# Mutations in a minibinder against HupF

The target is the hydrogenase assembly protein HupF from Actinomycetes.

Target sequence: MCLGIPGELVDTVDEQPDLAVVMVSGVRRKINVALLSDQDLRLGDWVLVHVGFALSKISEDEARAVLSFLSSLGTPYDDELNALRESNIG

Starting binder sequence: SIRFLRFILEVLRRMRKRAKKPSPEYRILLKSLIDELIMWLEMNGAGNPDFQRAIRRLRNIKNEVDPTDNLKKVISKAIKVAIEVIDLAQ

Predicted complex (target, then binder):
Amino acid sequence: MCLGIPGELVDTVDEQPDLAVVMVSGVRRKINVALLSDQDLRLGDWVLVHVGFALSKISEDEARAVLSFLSSLGTPYDDELNALRESNIG
Amino acid sequence: SIRFLRFILEVLRRMRKRAKKPSPEYRILLKSLIDELIMWLEMNGAGNPDFQRAIRRLRNIKNEVDPTDNLKKVISKAIKVAIEVIDLAQ
């Protein structure tokens, strides 16, 4: 079972240490990273994102493997990616 | 398979540590993780009465999530069932 979509940490949120900006397939989202506060997250790190939370830190190789698998599913993945583009936070 | 259950358990433990105040986001995540445990039990426990009892307990715990004013207590109940499920699955 796959629990989450990989995303790359691309920015912080000023004065909100529980939030980070995560890039998910070209879409920026504010994600709650409080569950990983003990793991010294850095820009460029990869995380699994589920219902607005970063659940775990993953390697870049793991992220690529999961994204490749998700992209192989075709239309459901494409529909989700398009929805993320329309909801871009900015 | 049992690695998935241990991942859910770890996330639940991190949530309990961070559950100082009720928040809509934490309630949504908790319900989603309970649903993931239920789905795992359904997929892996056809005809197993211990798994069916665990499913019933998890459904009851899920119903407590929205009305509770003590989210830590509800998370602790979910953790207890997750540990028991891991023990049953070994």
């Amino acid at each position: 079972m796959c629990l989450g979509i990989p995303g790359e940490l691309v920015d912080t949120v000023d004065e909100q240490p529980d939030l980070a900006v995560v890039m998910v397939s070209g879409v920026r989202r504010k994600i709650n990273v409080a569950l990983l506060s003990d793991q010294d997250l850095r820009l460029g790190d990869w995380v699994l994102v589920h219902v607005g939370f970063a659940l775990s830190k993953i390697s870049e190789d793991e992220a690529r493997a999961v994204l490749s698998f998700l992209s192989s599913l075709g239309t459901p993945y494409d529909d989700e990616l398009n929805a993320l583009r329309e909801s871009n936070i900015g | 398979s049992i690695r998935f259950l241990r991942f859910i358990l770890e996330v639940l433990r991190r949530m309990r540590k961070r559950a100082k105040k009720p928040s809509p986001e934490y309630r949504i995540l908790l319900k989603s993780l309970i649903d993931e445990l239920i789905m795992w039990l359904e997929m892996n426990g056809a005809g197993n009465p211990d798994f069916q009892r665990a499913i019933r307990r998890l459904r009851n715990i899920k119903n407590e999530v929205d009305p509770t004013d003590n989210l830590k207590k509800v998370i602790s109940k979910a953790i207890k069932v997750a540990i028991e499920v891991i023990d049953l699955a070994q």

All structures and effects on binding described here are inferred by computation rather than measured.

## Aspartate in place of Glu25, glutamine in place of Glu36

What follows from shortening one glutamate on the binder's second helix and removing the charge of another?

The pair is predicted to be beneficial and becomes the running best. Asp25 still rests against target Phe53, and Gln36 against target Leu3, while binder Arg18 gains contact with target Ala34. These similar contacts do little to explain the gain, and neither mutation can be credited alone.

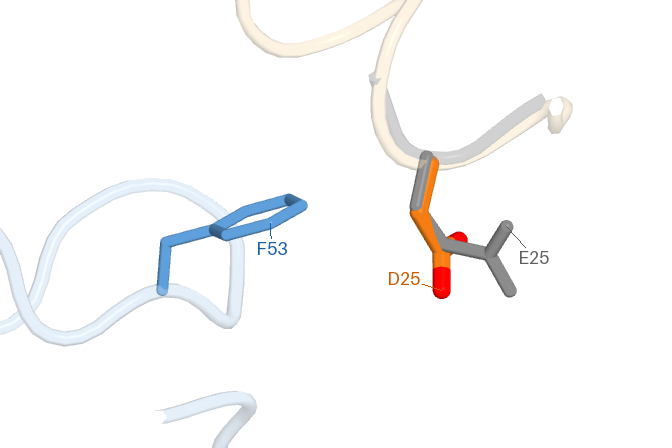
Aspartate (orange) in place of Glu25 (gray), with target Phe53 (blue). Here and below, any dashes link polar atoms that lie close in one sampled model; the text follows the consensus of the predictions, so the two can differ.

## Phenylalanine in place of Leu29

How does an aromatic ring fare at this second-helix position?

It is predicted to be strongly deleterious. Leu29 lies against target Phe53 and Leu55. Phenylalanine keeps both and adds target Leu35 and His50, but among other shifts, binder Met15 loses target Leu35. The larger ring may disturb the surrounding packing despite touching more residues.

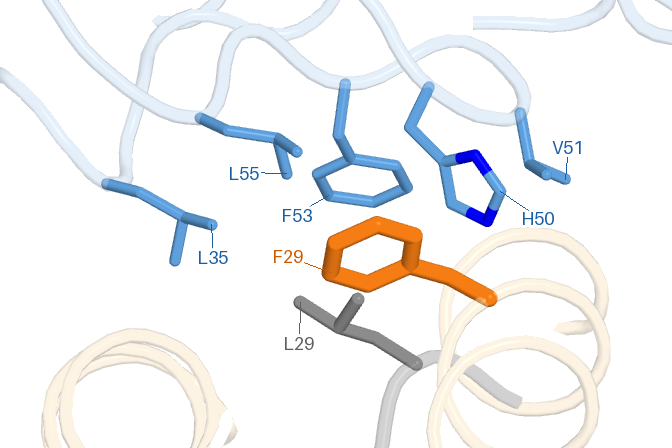
Phenylalanine in place of Leu29, with target Leu35, His50, Val51, Phe53 and Leu55.

## Phenylalanine in place of both Leu29 and Leu33

What if that ring is joined by another, one helical turn along?

This mutant is also predicted to be strongly deleterious. In the running best, Leu29 meets target Phe53 and Leu55, and Leu33 only grazes target Leu3. The mutant cannot be placed reliably on the target, so its contacts are unknown.

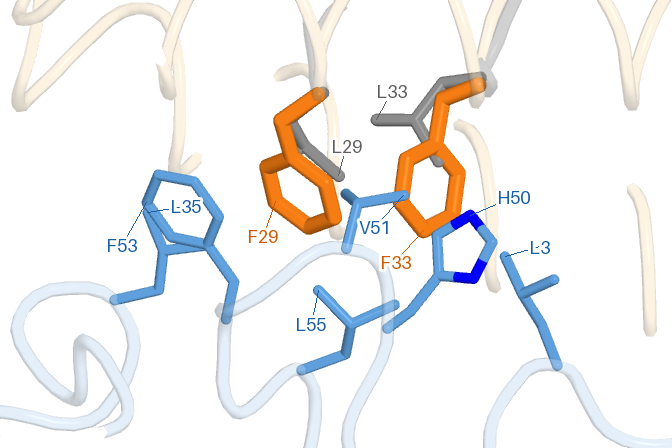
Phenylalanine in place of Leu29 and Leu33, overlaid on the earlier pose, with target Leu3, Phe53 and Leu55.

## Lysine in place of Tyr26

Can a flexible, charged side chain replace this second-helix ring?

The predicted effect is strongly deleterious. Lysine touches target Phe53 as tyrosine does, though binder Arg18 loses target Ala34. A thin chain ending in a charge is probably a poorer partner for a phenyl group than a broad aromatic face is.

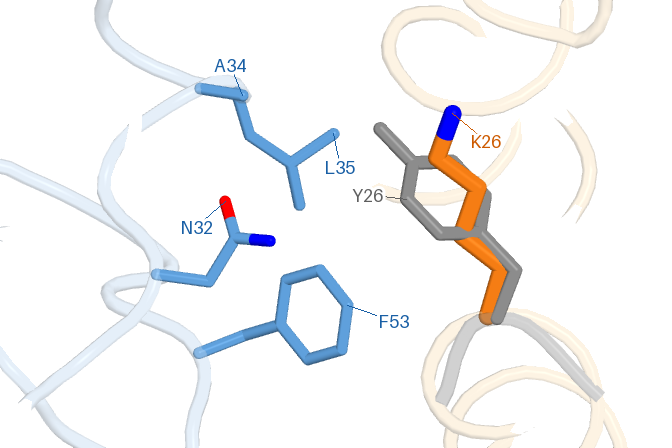
Lysine in place of Tyr26, with target Asn32, Ala34, Leu35 and Phe53.

## Valine in place of Arg14

What happens when this first-helix residue becomes small and nonpolar?

Valine is predicted to be strongly deleterious. Arg14 lies against target Leu35, hydrogen-bonds to its backbone and forms a salt bridge with target Asp38. Valine retains only the nonpolar contact, so the missing polar bonds are the likely cost. Binder Arg18 also loses target Ala34.

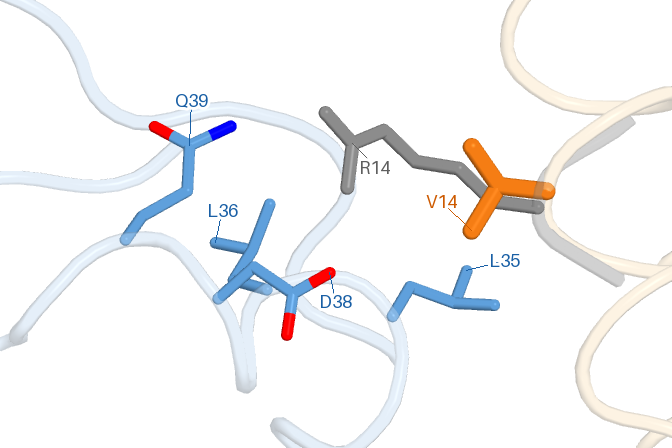
Valine in place of Arg14, with target Leu35, Leu36, Asp38 and Gln39.

## Threonine in place of Ser32

Does one added methyl group on the second helix matter?

It is predicted to be strongly deleterious. Both side chains hydrogen-bond to target His50, and threonine adds contact with target Val51, so the contacts do not explain the result. Threonine's branching near the backbone may suit the helix or the available space less well.

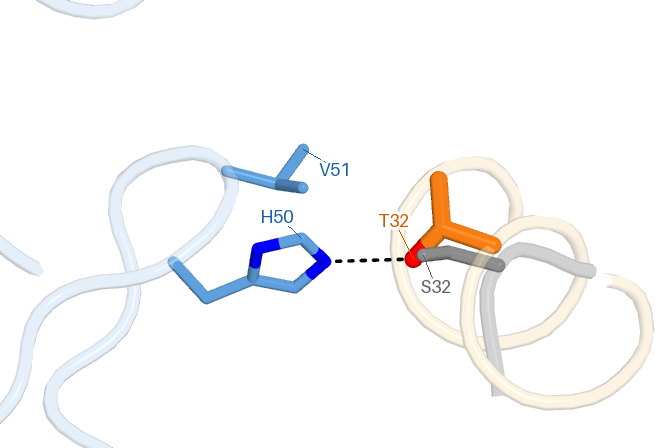
Threonine in place of Ser32, with target His50 and Val51.

## Methionine in place of Phe7

What comes of trading this first-helix ring for a flexible nonpolar chain?

The trade is predicted to be neutral, and the running best keeps Phe7. The ring covers target Leu3, Leu55 and Ser56, whereas methionine meets target Leu3 and Leu48. Binder Phe4 and Ile8 also settle against target Leu3, and binder Met39 against target Met1. This new hydrophobic packing may offset what is lost.

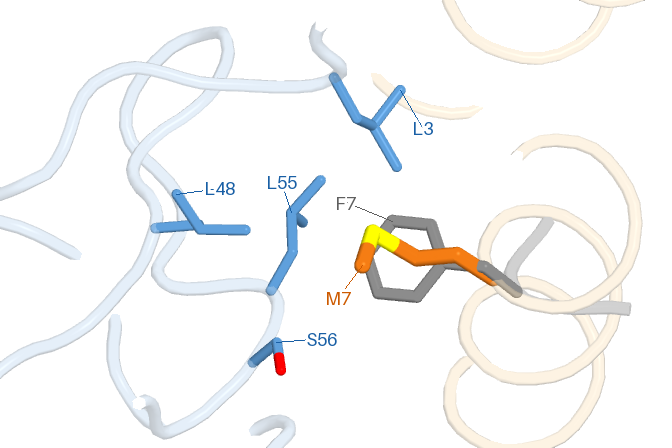
Methionine in place of Phe7, with target Leu3, Leu48, Leu55 and Ser56.

## Lysine in place of Phe4

How does a positive charge fare near the start of the first helix?

Lysine is predicted to be deleterious. Phe4 only brushes target Met1 and Leu3, and lysine keeps just the faint Met1 contact, while binder Arg18 loses target Ala34. Such light contacts explain little, though a charge may be unwelcome beside these nonpolar side chains.

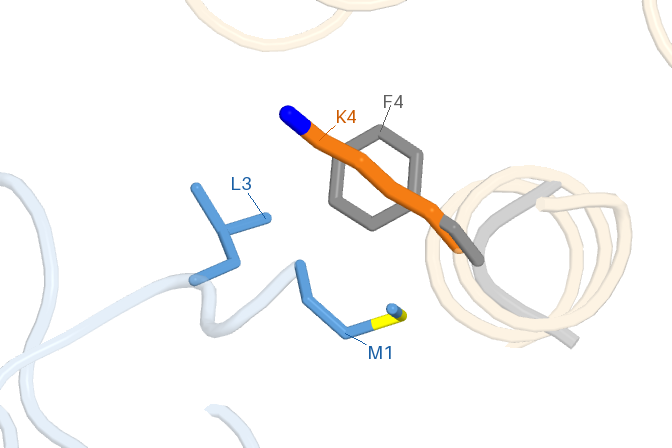
Lysine in place of Phe4, with target Met1 and Leu3.

## Methionine in place of Arg14

Can a long, uncharged side chain stand in for this arginine?

The mutation is predicted to be deleterious, though less so than valine. Methionine touches target Leu35 but gives up the backbone hydrogen bond and the salt bridge to target Asp38. Here binder Arg18 leaves target Ala34 and takes over both polar bonds, which may soften the loss.

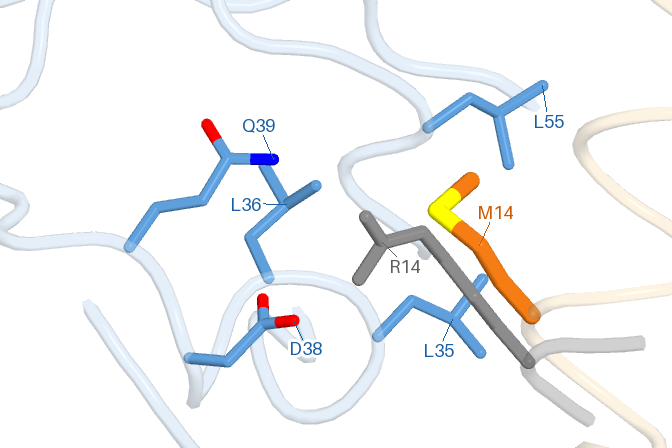
Methionine in place of Arg14, with target Leu35, Asp38 and Leu55.

## Tyrosine in place of Arg18

What does an aromatic side chain do late in the first helix?

Tyrosine is predicted to be beneficial and joins the running best. Arg18 touches target Ala34 and hydrogen-bonds to target Ser37. Tyrosine instead lies along the target loop at Leu35, Ser37 and Asp38, and binder Lys20 gains a salt bridge with target Asp18. Broader coverage of the loop and the new charge pair may both contribute.

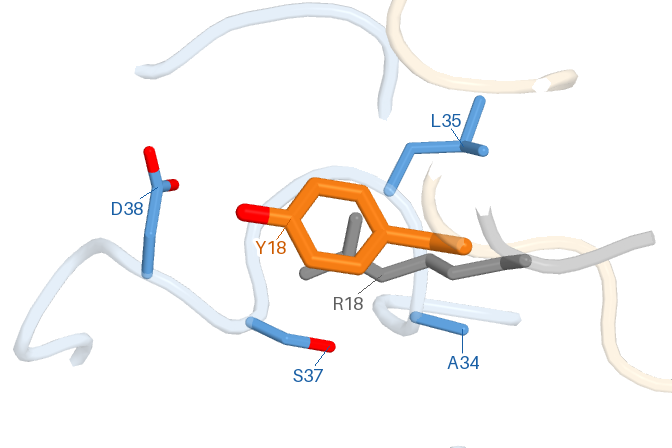
Tyrosine in place of Arg18, with target Ala34, Leu35, Ser37 and Asp38.

## Arginine in place of Phe7

How does binder position 7 respond to a charged side chain?

Arginine is predicted to be deleterious. On the target it keeps Leu3, exchanges Leu55 and Ser56 for Leu48, and forms a salt bridge with Glu62. Among other shifts, binder Lys20 loses target Asp18 and binder Gln36 loses target Leu3. Since methionine is tolerated with similar packing, the position seems to prefer a nonpolar residue even when a salt bridge is available.

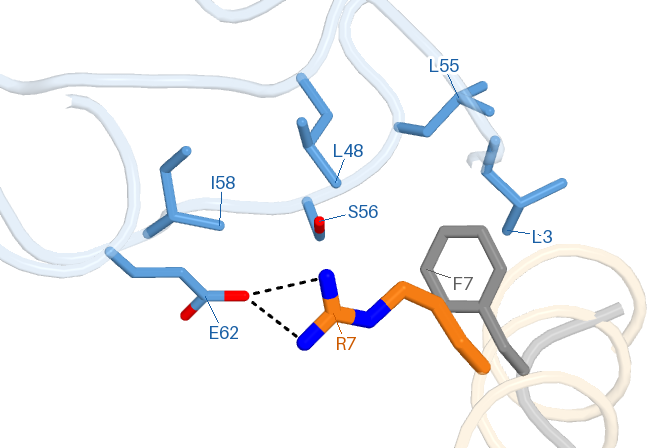
Arginine in place of Phe7, with target Leu3, Leu48, Leu55, Ser56 and Glu62.

## Glutamate in place of Met15

What is the effect of an acid at this first-helix position?

The prediction is strongly deleterious. Met15 rests against target Leu35, while the mutant has no dependable binding arrangement to inspect. Burying a carboxylate against leucine would plausibly cost it its water without supplying a polar partner.

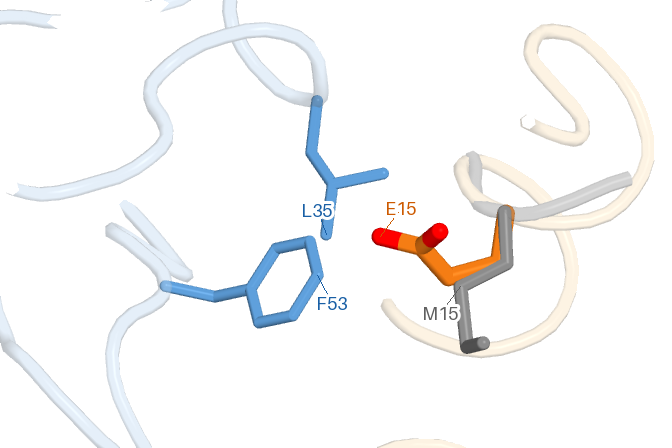
Glutamate in place of Met15, overlaid on the earlier pose, with target Leu35 and Phe53.

## Methionine in place of Arg14, alongside Tyr18

How does this mutation fare now that the binder carries Tyr18?

This time it is predicted to be strongly deleterious. Methionine again keeps contact with target Leu35 while losing the hydrogen bond to its backbone and the salt bridge to target Asp38. The binder no longer has Arg18 to take over those bonds, which probably explains the larger penalty. A mutation's cost can depend on its neighbors.

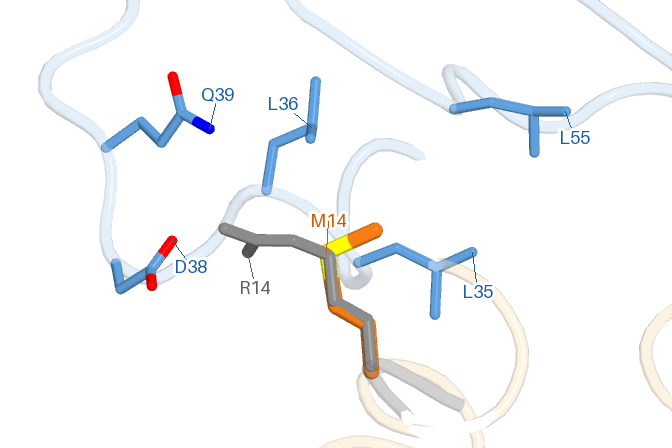
Methionine in place of Arg14, with target Leu35, Leu36, Asp38 and Gln39.

## Tryptophan in place of Tyr26

What follows from enlarging this second-helix ring?

Tryptophan is predicted to be beneficial and is carried into the running best. Tyrosine meets target Phe53 alone, whereas tryptophan also reaches target Ala34 and Leu35. Binder Tyr18 gains target Ala34 too. Together with the lysine mutant, this suggests that the position rewards a broad aromatic surface.

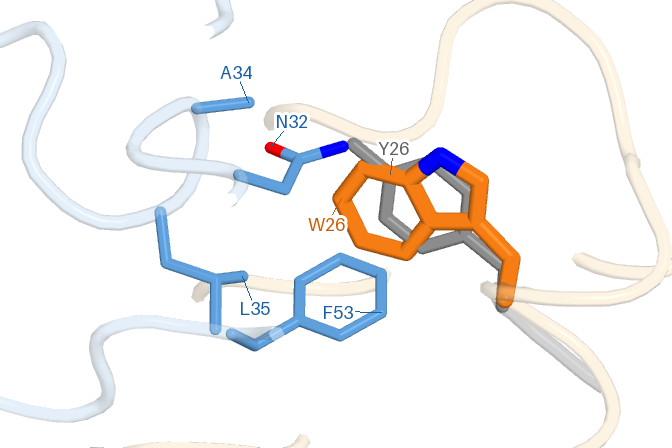
Tryptophan in place of Tyr26, with target Asn32, Ala34, Leu35 and Phe53.

## Isoleucine in place of Leu29

Does it matter where this side chain branches?

Moving the branch is predicted to be deleterious. In the running best, Leu29 contacts target Val51, Phe53 and Leu55. Isoleucine keeps the first two but exchanges Leu55 for target His50. Since phenylalanine also fares poorly, leucine's shape appears to matter beyond its hydrophobicity.

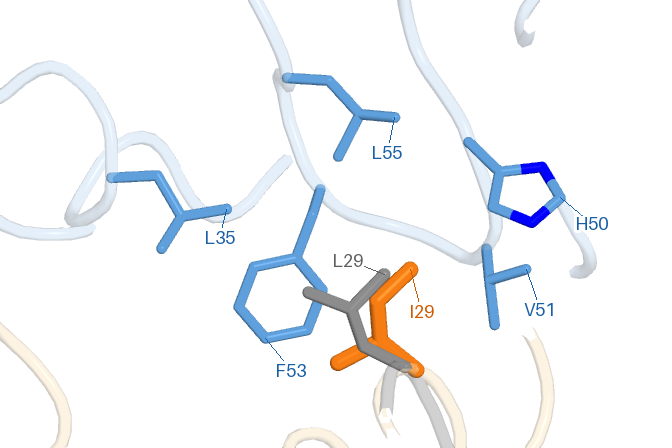
Isoleucine in place of Leu29, with target His50, Val51, Phe53 and Leu55.

## Histidine in place of Phe7, serine in place of Tyr18

What if two first-helix residues become smaller and more polar?

Together the mutations are predicted to be deleterious. His7 keeps target Leu3 and hydrogen-bonds to target Ser56, but loses target Leu55. Ser18 only skims target Ala34 and Leu35, where tyrosine covers both along with Ser37 and Asp38. Reduced packing at either site could be responsible.

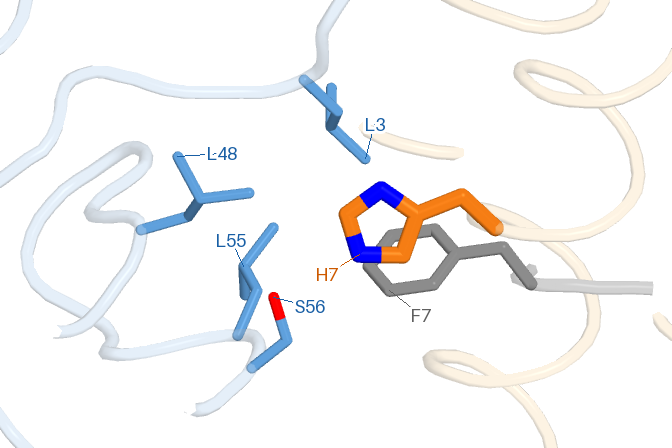
Histidine in place of Phe7, with target Leu3, Leu48, Leu55 and Ser56.

## The final design and what HupF wants

The best design overall carries tyrosine in place of Arg18, aspartate in place of Glu25, tryptophan in place of Tyr26 and glutamine in place of Glu36. Relative to the start, the combination is predicted to be strongly beneficial, and its interface is modelled with confidence.

Final binder sequence: SIRFLRFILEVLRRMRKYAKKPSPDWRILLKSLIDQLIMWLEMNGAGNPDFQRAIRRLRNIKNEVDPTDNLKKVISKAIKVAIEVIDLAQ

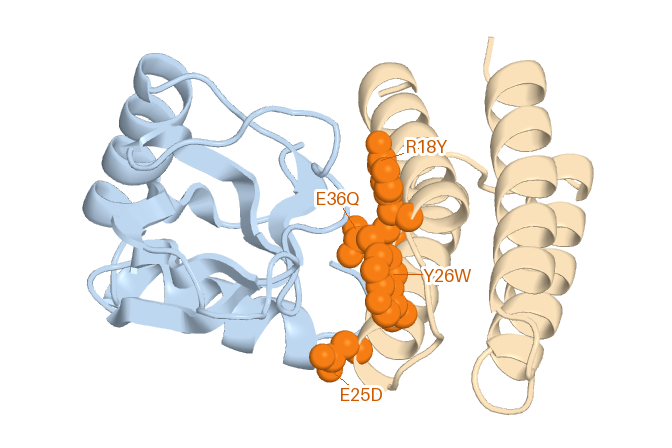
The final complex, with the target pale blue, the binder pale orange and side chains that differ from the start as orange spheres.

Along the target loop from Ala34 to Asp38, the predictions favor a binder with Arg14 for its hydrogen bond and salt bridge, nonpolar Met15, and broad rings at positions 18 and 26. Against the target stretch from His50 to Leu55, they favor precise shapes: leucine at binder position 29 and serine at 32. Near target Met1 and Leu3, they favor nonpolar residues at binder positions 4 and 7, with either phenylalanine or methionine serving at 7. Binder Asp25 and Gln36 are supported only as a pair.

The predictions disfavor stripping the polar bonds from binder position 14, placing charges at 4, 7, 15 or 26, and adding bulk or branching near the backbone at 29 or 32, even when new contacts appear.